A helical minibinder against the glutamine amidotransferase domain of GMP synthase

A proline on a short strand, flanked by a histidine and an isoleucine, lay at the centre of the target site. The site belongs to the type-1 glutamine amidotransferase domain of GMP synthase (glutamine-hydrolyzing) from Thermotoga maritima, and the binder was a minibinder of 67 residues. Every structure and outcome described here was computed, and none was measured.

Target sequence: MVLVVDYGSQYSRLITRRIRENEVYSEVVFPDDKVDLSKVDAVILSGGPRSVYEEDAPKLPEWFQEYKGPVLAICYGMQLIVKELGGEVRRGRGEYGRTLVELSRDPIFEGIPEKVHVWMSHGDEVVRLPEGFHPIAVSETGVIAAATDGKRFWLLQFHPEVHHTEYGDRMISNFLFNVCKLEKN

Starting binder sequence: QRLITPKEALVLAFRLFKKISREDAAAYLMEQQRLAAEFDGGNPEEKREASRKLMALIEETGRKAAQ

The predicted pose of the binder on its target:
Amino acid sequence: MVLVVDYGSQYSRLITRRIRENEVYSEVVFPDDKVDLSKVDAVILSGGPRSVYEEDAPKLPEWFQEYKGPVLAICYGMQLIVKELGGEVRRGRGEYGRTLVELSRDPIFEGIPEKVHVWMSHGDEVVRLPEGFHPIAVSETGVIAAATDGKRFWLLQFHPEVHHTEYGDRMISNFLFNVCKLEKN
Amino acid sequence: QRLITPKEALVLAFRLFKKISREDAAAYLMEQQRLAAEFDGGNPEEKREASRKLMALIEETGRKAAQ
């Protein structure tokens, strides 16, 4: 199953809907929920309204330290992974709405043009990636829009689950089938 | 005299990353992150110097991309 961890995004239910449209089983949990990891093939971290540096900001689930499979982290989820792995997040000017990004070659972007419009909704931004990560998308304003370690983590600052993101459905299916190598149910 | 910012430099460099090795792109990114910290925390003269170094870094990377 693909497990979606809900950090309070207005789009969390769209994430599960997009996964199910690919004929893949998906469930939503909150960060504090107990999870049977034997049933989890992939984890998706949703966006959320908080800043990762706030005193009471939601953290990674306790079971996450034992989870070793692939991760897609969206918006807040990206920033949480970056902070937890030793990178740096700061308040920026923000990107809101339709934003042009340039993509590099990566399994998650297979079959997608080099320049696409994506849906941004963020005030904070990644200013330093953790060791082992490289950017795979940069916005026209110079924000790291996507990054990966090429192994476990795929990080997106934009929302592939919403229809305003061009080829967002392809990005999700590429994660499920090229990165996670899942089978349809 | 107009200074290139770290964000403008990253946009230009990202286009070059497609034409160089992963190792050279990683080296660029490490140096750019250092220069960005100097730019952001710098007085006007320090910003000018960081900007000149960013331009030089882009030019060096462009030469590697042409190989």
């Amino acid at each position: 199953m693909v497990l979606v961890v809900d950090y309070g995004s207005q789009y969390s239910r769209l994430i599960t809907r997009r996964i199910r449209e690919n004929e893949v089983y998906s469930e939503v949990v909150f960060p504090d929920d107990k999870v049977d990891l034997s049933k989890v093939d992939a984890v998706i971290l949703s966006g959320g309204p908080r800043s990762v540096y706030e005193e009471d900001a939601p953290k990674l689930p306790e079971w996450f330290q034992e989870y070793k499979g692939p991760v897609l982290a969206i918006c807040y989820g990206m920033q949480l992974i970056v902070k937890e792995l030793g990178g740096e997040v700061r308040r920026g000017r923000g990107e809101y709405g339709r934003t042009l990004v340039e993509l590099s070659r990566d399994p998650i972007f297979e079959g997608i043009p080099e320049k696409v419009h994506v849906w941004m909704s963020h005030g904070d931004e990644v200013v330093r990636l953790p060791e082992g990560f490289h950017p795979i998308a940069v916005s026209e304003t110079g924000v790291i829009a996507a990054a990966t370690d090429g192994k476990r983590f795929w990080l997106l600052q934009f929302h592939p689950e919403v229809h305003h993101t061009e080829y967002g459905d392809r990005m999700i299916s590429n994660f499920l089938f090229n990165v996670c190598k899942l089978e349809k149910n | 005299q107009r200074l290139i910012t770290p964000k403008e430099a990253l946009v230009l460099a990202f286009r070059l990353f497609k034409k160089i090795s992963r190792e050279d792109a990683a080296a660029y990114l490490m140096e750019q992150q250092r220069l960005a910290a100097e730019f952001d925390g710098g007085n006007p003269e320090e910003k000018r110097e960081a900007s000149r170094k960013l331009m030089a870094l882009i030019e060096e990377t462009g030469r590697k991309a042409a190989q």

In the starting model, the binder's first helix laid Phe14 across the target's Glu102 to Ser104 and Pro135 to Val138, with binder Leu10 and Phe17 on either side. Binder Lys7 formed a salt bridge with target Glu125, Arg15 with Glu102, and Lys18 with Glu102 and Glu114. From the binder's second helix, Arg22, Leu29 and Gln33 touched the target's His134, Pro135 and Arg128 respectively, while Asp40 paired with Arg90. Each substitution below was made in the binder, and each variant was built on the running best and compared with it.

1. Changing arginine 22 to proline and glutamate 31 to arginine increased predicted affinity, and this variant became the running best. Pro22, early in the second helix, lay against target His134 as the arginine had, while position 31 made no lasting contact in either form. Binder Leu10 gained target Ile144, Leu29 reached target Leu129, and Gln33 formed a hydrogen bond to the Leu129 backbone. Proline often suits the first turn of a helix and may have steadied it, but the two substitutions could not be credited separately.

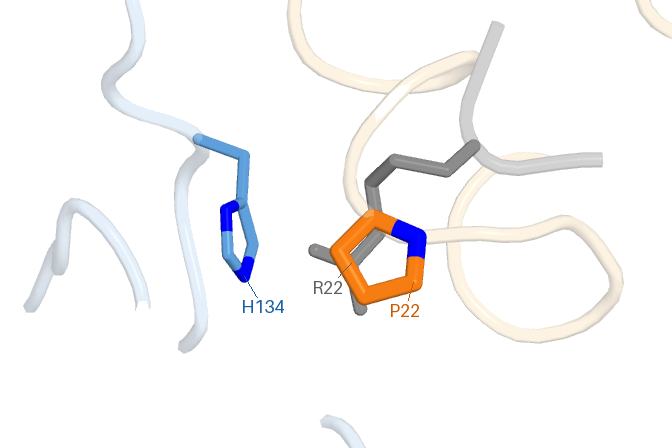
Arginine 22 to proline beside target His134, with the old side chain in gray, the new one in orange and the target in blue. Throughout, dashed lines are the polar contacts of just the one model drawn; the text goes by what most predictions agree on, which may be fewer bonds.

2. With phenylalanine 14 changed to tyrosine, predicted affinity decreased sharply. The added hydroxyl brought hydrogen bonds to the target backbone at Ser104, Ile136 and Ala137 and to the Ser104 side chain, but the ring no longer packed against Leu103 or Ser104. Binder Leu10 and Gln33 also lost their newly gained contacts. Accommodating the hydroxyl probably shifted the binder, at a cost that the new bonds did not repay.

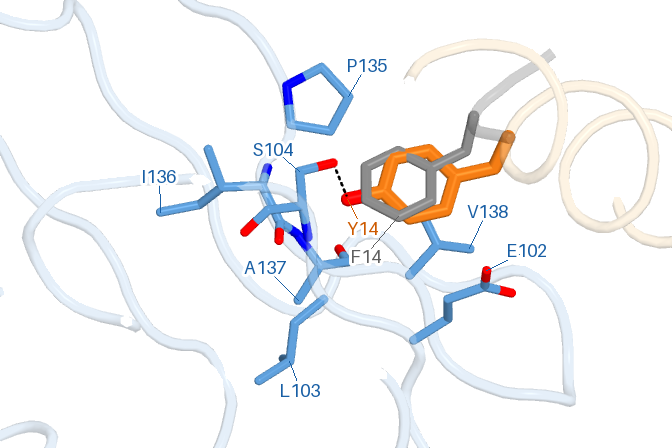
Phenylalanine 14 to tyrosine among target Glu102 to Ser104 and Pro135 to Val138.

3. Substituting alanine 26 to tyrosine caused a large decrease in predicted affinity. The alanine, on the second helix, had only grazed target Gly132, Phe133 and His134, whereas the tyrosine rested on Pro130 and Glu131. The contacts gained by binder Leu10, Leu29 and Gln33 in the first variant all disappeared, suggesting that the bulky ring held the helix away from this target loop.

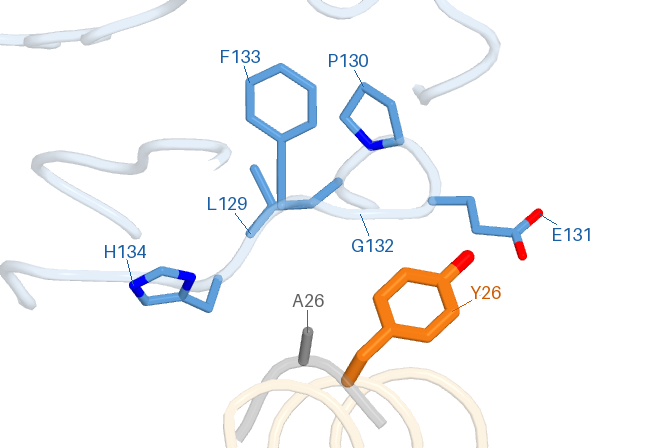
Alanine 26 to tyrosine beside target Leu129 to His134.

4. Changing proline 22 to methionine decreased predicted affinity greatly. Both residues lay against target His134, so the contacts did not explain the difference. Since the substitution was made alone, it supported a role for proline itself, perhaps through its restraint of the backbone.

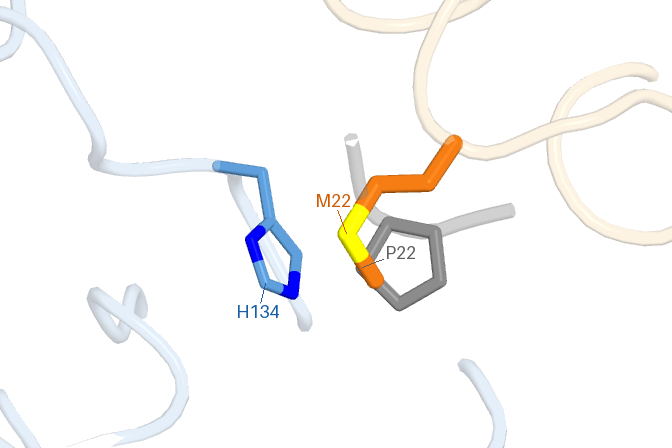
Proline 22 to methionine next to target His134.

5. When lysine 18 and glutamine 33 were both changed to tyrosine, predicted affinity decreased steeply, and the binder could not be placed reliably. Lys18 had paired with target Glu102 and Glu114 and hydrogen-bonded to the Leu103 backbone, while Gln33 had bonded to the Leu129 backbone. Tyrosine cannot supply the lysine's charge and differs in shape from glutamine, so either substitution might have been responsible.

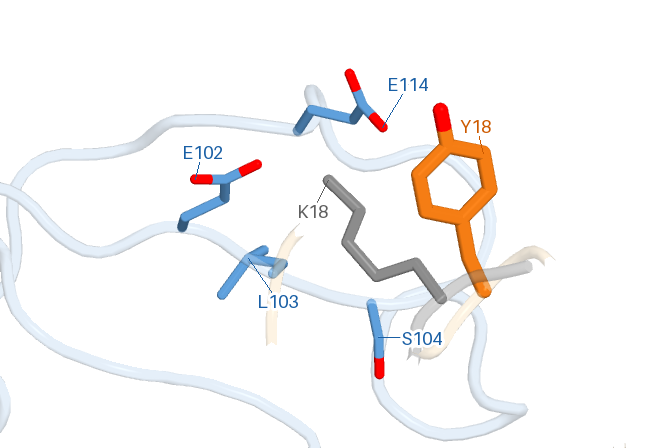
Lysine 18 to tyrosine, laid onto the earlier design's pose, with target Glu102, Leu103, Ser104 and Glu114.

6. Changing leucine 10 to methionine increased predicted affinity, and the substitution was carried forward. Like leucine, the methionine packed against target Val138 and Ile144. Its unbranched, flexible chain may have fitted this hydrophobic patch more comfortably. The contacts alone did not account for the gain, since binder Phe17, Pro22 and Leu29 lost their hold on target Pro135, His134 and Leu129 respectively.

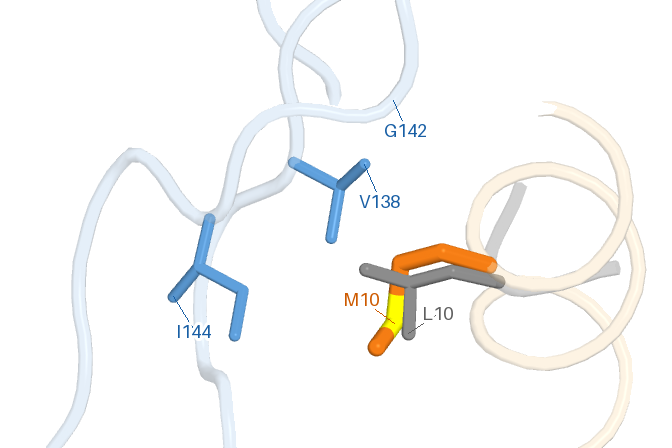
Leucine 10 to methionine with target Val138, Gly142 and Ile144.

7. Methionine 10 to glutamate, proline 22 to arginine and alanine 36 to leucine together decreased predicted affinity by a wide margin. No dependable arrangement of the complex emerged. Of the replaced residues, only Met10 had been in steady contact with the target, and a carboxylate would be poorly suited to its place on Val138 and Ile144. Removing the proline may have added to the loss.

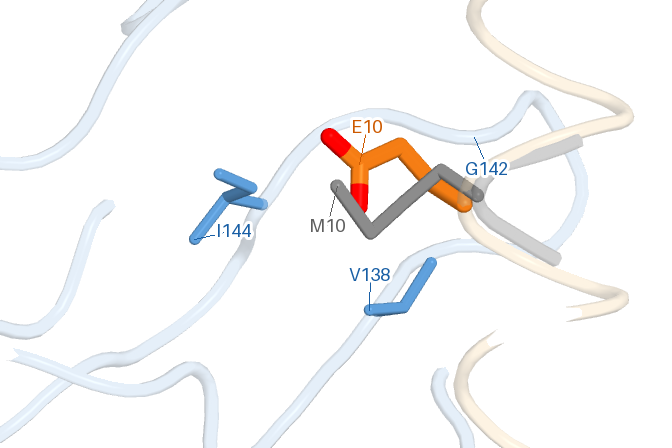
Methionine 10 to glutamate, overlaid on the earlier design's pose, with target Val138, Gly142 and Ile144.

8. Changing aspartate 40 to tyrosine produced a large decrease in predicted affinity. The salt bridge with target Arg90 vanished, and the tyrosine found no lasting partner. Binder Gln33 also lost its bond to the target's Leu129 backbone, which suggested that the charge pair helped to hold the far end of the second helix in position.

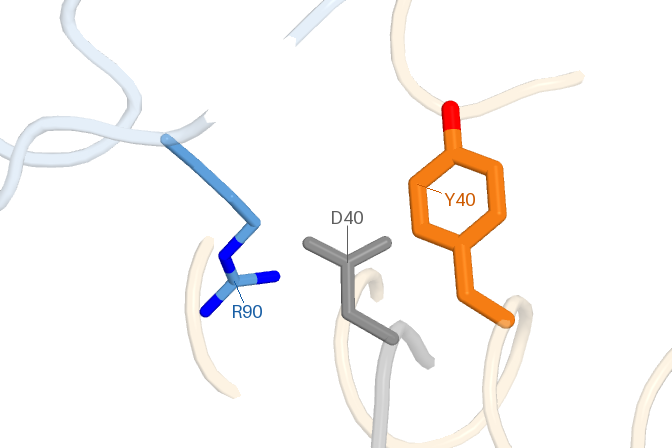
Aspartate 40 to tyrosine near target Arg90.

9. With valine 11 changed to threonine and both leucine 29 and glutamine 33 to phenylalanine, predicted affinity decreased substantially. Thr11, like the valine, only brushed the target around Val138 and Gly142. Phe29 settled on target Pro135, which the leucine had merely skimmed, and Phe33 spread over Val127, Arg128, Leu129 and Ile144 but could not keep the glutamine's hydrogen bond. The wider packing may have been outweighed by that loss or by crowding, although no single cause was isolated.

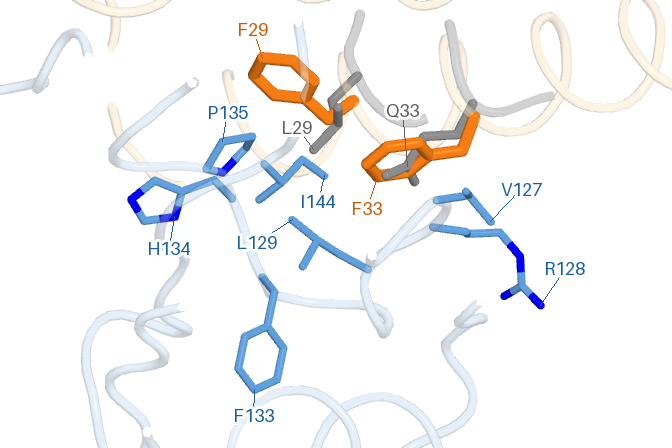
Glutamine 33 and leucine 29 to phenylalanine, with target Val127 to Leu129, Phe133 to Pro135 and Ile144.

10. A variant combining lysine 7 to glutamate, phenylalanine 14 to tyrosine and aspartate 40 to lysine showed a steep decrease in predicted affinity. Its position on the target was uncertain. In the earlier arrangement, Glu7 would have faced target Glu125 and Lys40 target Arg90, turning salt bridges into likely repulsions. Tyr14 had already been unfavorable alone.

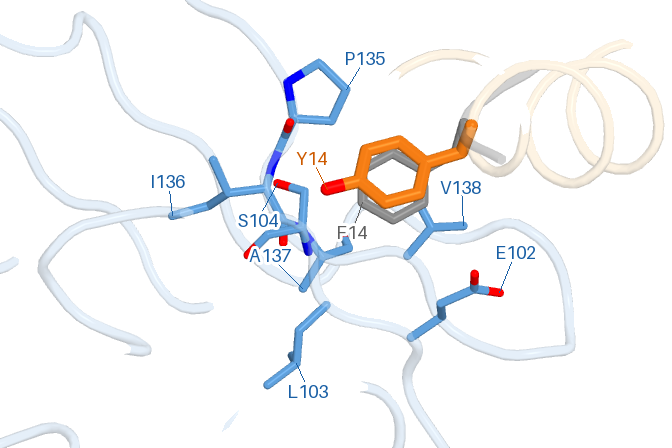
Phenylalanine 14 to tyrosine, set on the earlier design's pose, with target Glu102 to Ser104 and Pro135 to Val138.

11. Changing lysine 7 to glycine and methionine 10 to glutamine decreased predicted affinity heavily. Glycine gave up the salt bridge with target Glu125 and may also have loosened the first helix. Gln10 kept target Val138 and touched Gly142 but lost Ile144, consistent with a polar amide being a poor match for that patch. Binder Gln33 lost its hydrogen bond as well.

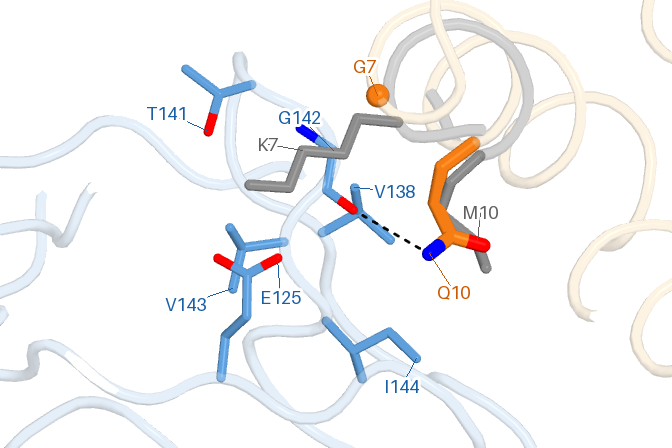
Methionine 10 to glutamine and lysine 7 to glycine, with target Glu125, Val138 and Thr141 to Ile144.

12. Lysine 18 to isoleucine, glutamine 33 to leucine and aspartate 40 to threonine jointly brought a large decrease in predicted affinity. The model offered no trustworthy placement. The original side chains had made salt bridges with target Glu102, Glu114 and Arg90 and hydrogen bonds to the Leu103 and Leu129 backbones. Their shorter, uncharged replacements presumably left both helices poorly anchored.

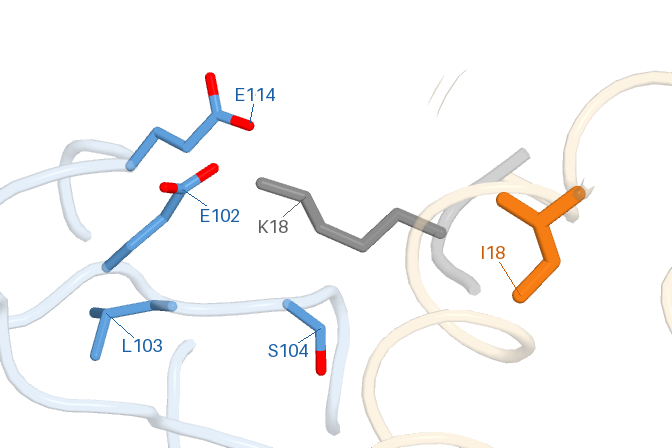
Lysine 18 to isoleucine, superposed on the earlier design's pose, with target Glu102, Leu103, Ser104 and Glu114.

13. After methionine 10 was changed to tyrosine, leucine 29 to proline and aspartate 40 to serine, predicted affinity decreased drastically. The binding geometry was left unresolved. Tyrosine may have been too large for the space by target Val138 and Ile144, and serine lacked the charge to pair with Arg90. Unlike Pro22, a proline at position 29 would interrupt the middle of the helix.

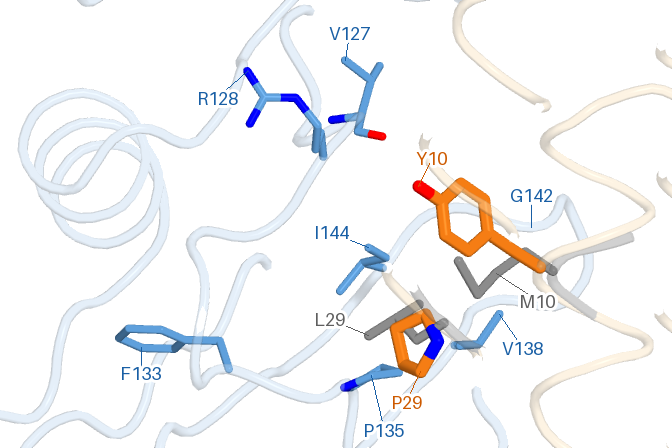
Methionine 10 to tyrosine and leucine 29 to proline, laid onto the earlier design's pose, with target residues including Phe133, Pro135, Val138 and Ile144.

14. Changing leucine 29 and methionine 30 to glutamine and alanine 36 to phenylalanine increased predicted affinity, giving a new running best. Gln29 packed against target Leu129 and Pro135, where leucine had made only glancing contact. Gln30, replacing a disengaged methionine, hydrogen-bonded to the target backbone at Leu129 and Pro130 and lay against Glu131, while Phe36 just reached Val127. Binder Met10 added target Pro135 and Gly142, and Phe17 regained Pro135. Pairing an amide with the loop's exposed backbone was a plausible source of the gain, but the substitutions were not tested separately.

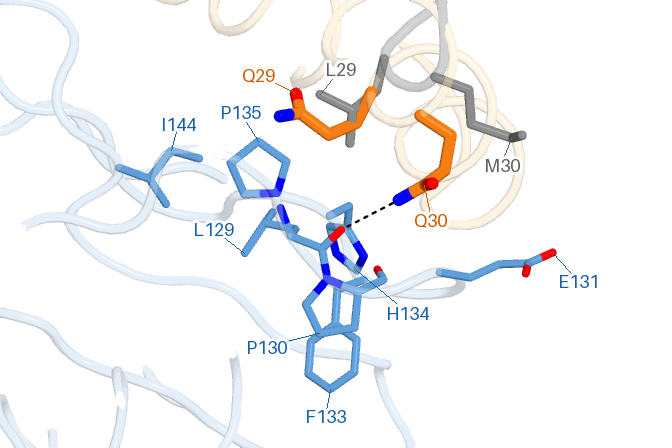
Leucine 29 and methionine 30 to glutamine, with target Leu129 to Glu131, Phe133 to Pro135 and Ile144.

15. Substituting lysine 7 to glutamine and proline 22 to lysine decreased predicted affinity severely. Gln7 lost the salt bridge with target Glu125 and only brushed Thr141 and Gly142. Lys22 still touched target His134, but binder Ala25, Gln29 and Asp40 parted from target His134, Leu129 and Arg90 respectively. The lost charge and a less restrained second helix could both have contributed.

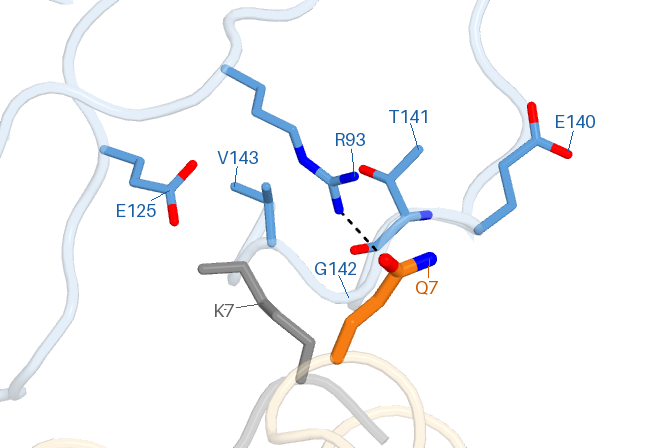
Lysine 7 to glutamine, with target residues including Glu125, Thr141 and Gly142.

The best design overall was variant 14, carrying Met10, Pro22, Gln29, Gln30, Arg31 and Phe36. Its predicted affinity was far higher than that of the starting binder, and its interface was modelled with confidence.

Final binder sequence: QRLITPKEAMVLAFRLFKKISPEDAAAYQQRQQRLFAEFDGGNPEEKREASRKLMALIEETGRKAAQ

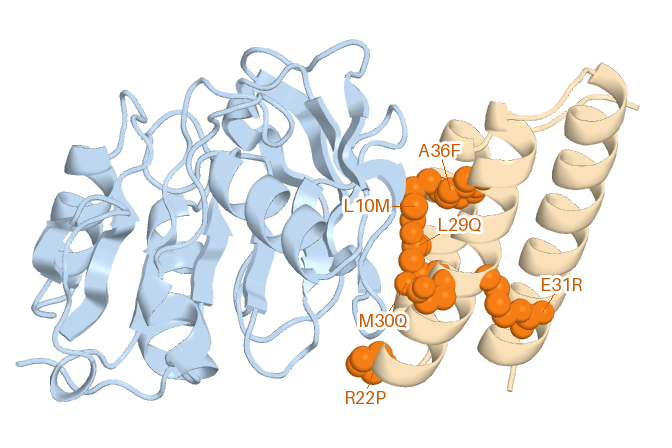
The final complex, with the target in pale blue, the binder in pale orange and side chains that differ from the start as orange spheres.

For this target, the predictions favored a hydrophobic centre on the binder's first helix: phenylalanine at position 14 between the target's Leu103 and Pro135 strands, methionine at 10 on Val138 and Ile144, and Phe17 beside Pro135. Around it they favored complementary charges, with binder Asp40 facing target Arg90 and, on the evidence of combined substitutions, Lys7 facing Glu125 and Lys18 facing Glu102 and Glu114. On the second helix, they preferred proline at 22 and a small residue at 26. Glutamines at 29, 30 and 33 appeared to suit the target loop around Leu129, the last two bonding to its backbone, though none was tested alone.

The predictions disfavored tyrosine at 14, bulk at 26 and loss of the acid at 40. Variants that removed either anchoring lysine, put a polar or aromatic residue at 10, replaced Gln33 or introduced a mid-helix proline also fared poorly, always with other substitutions present.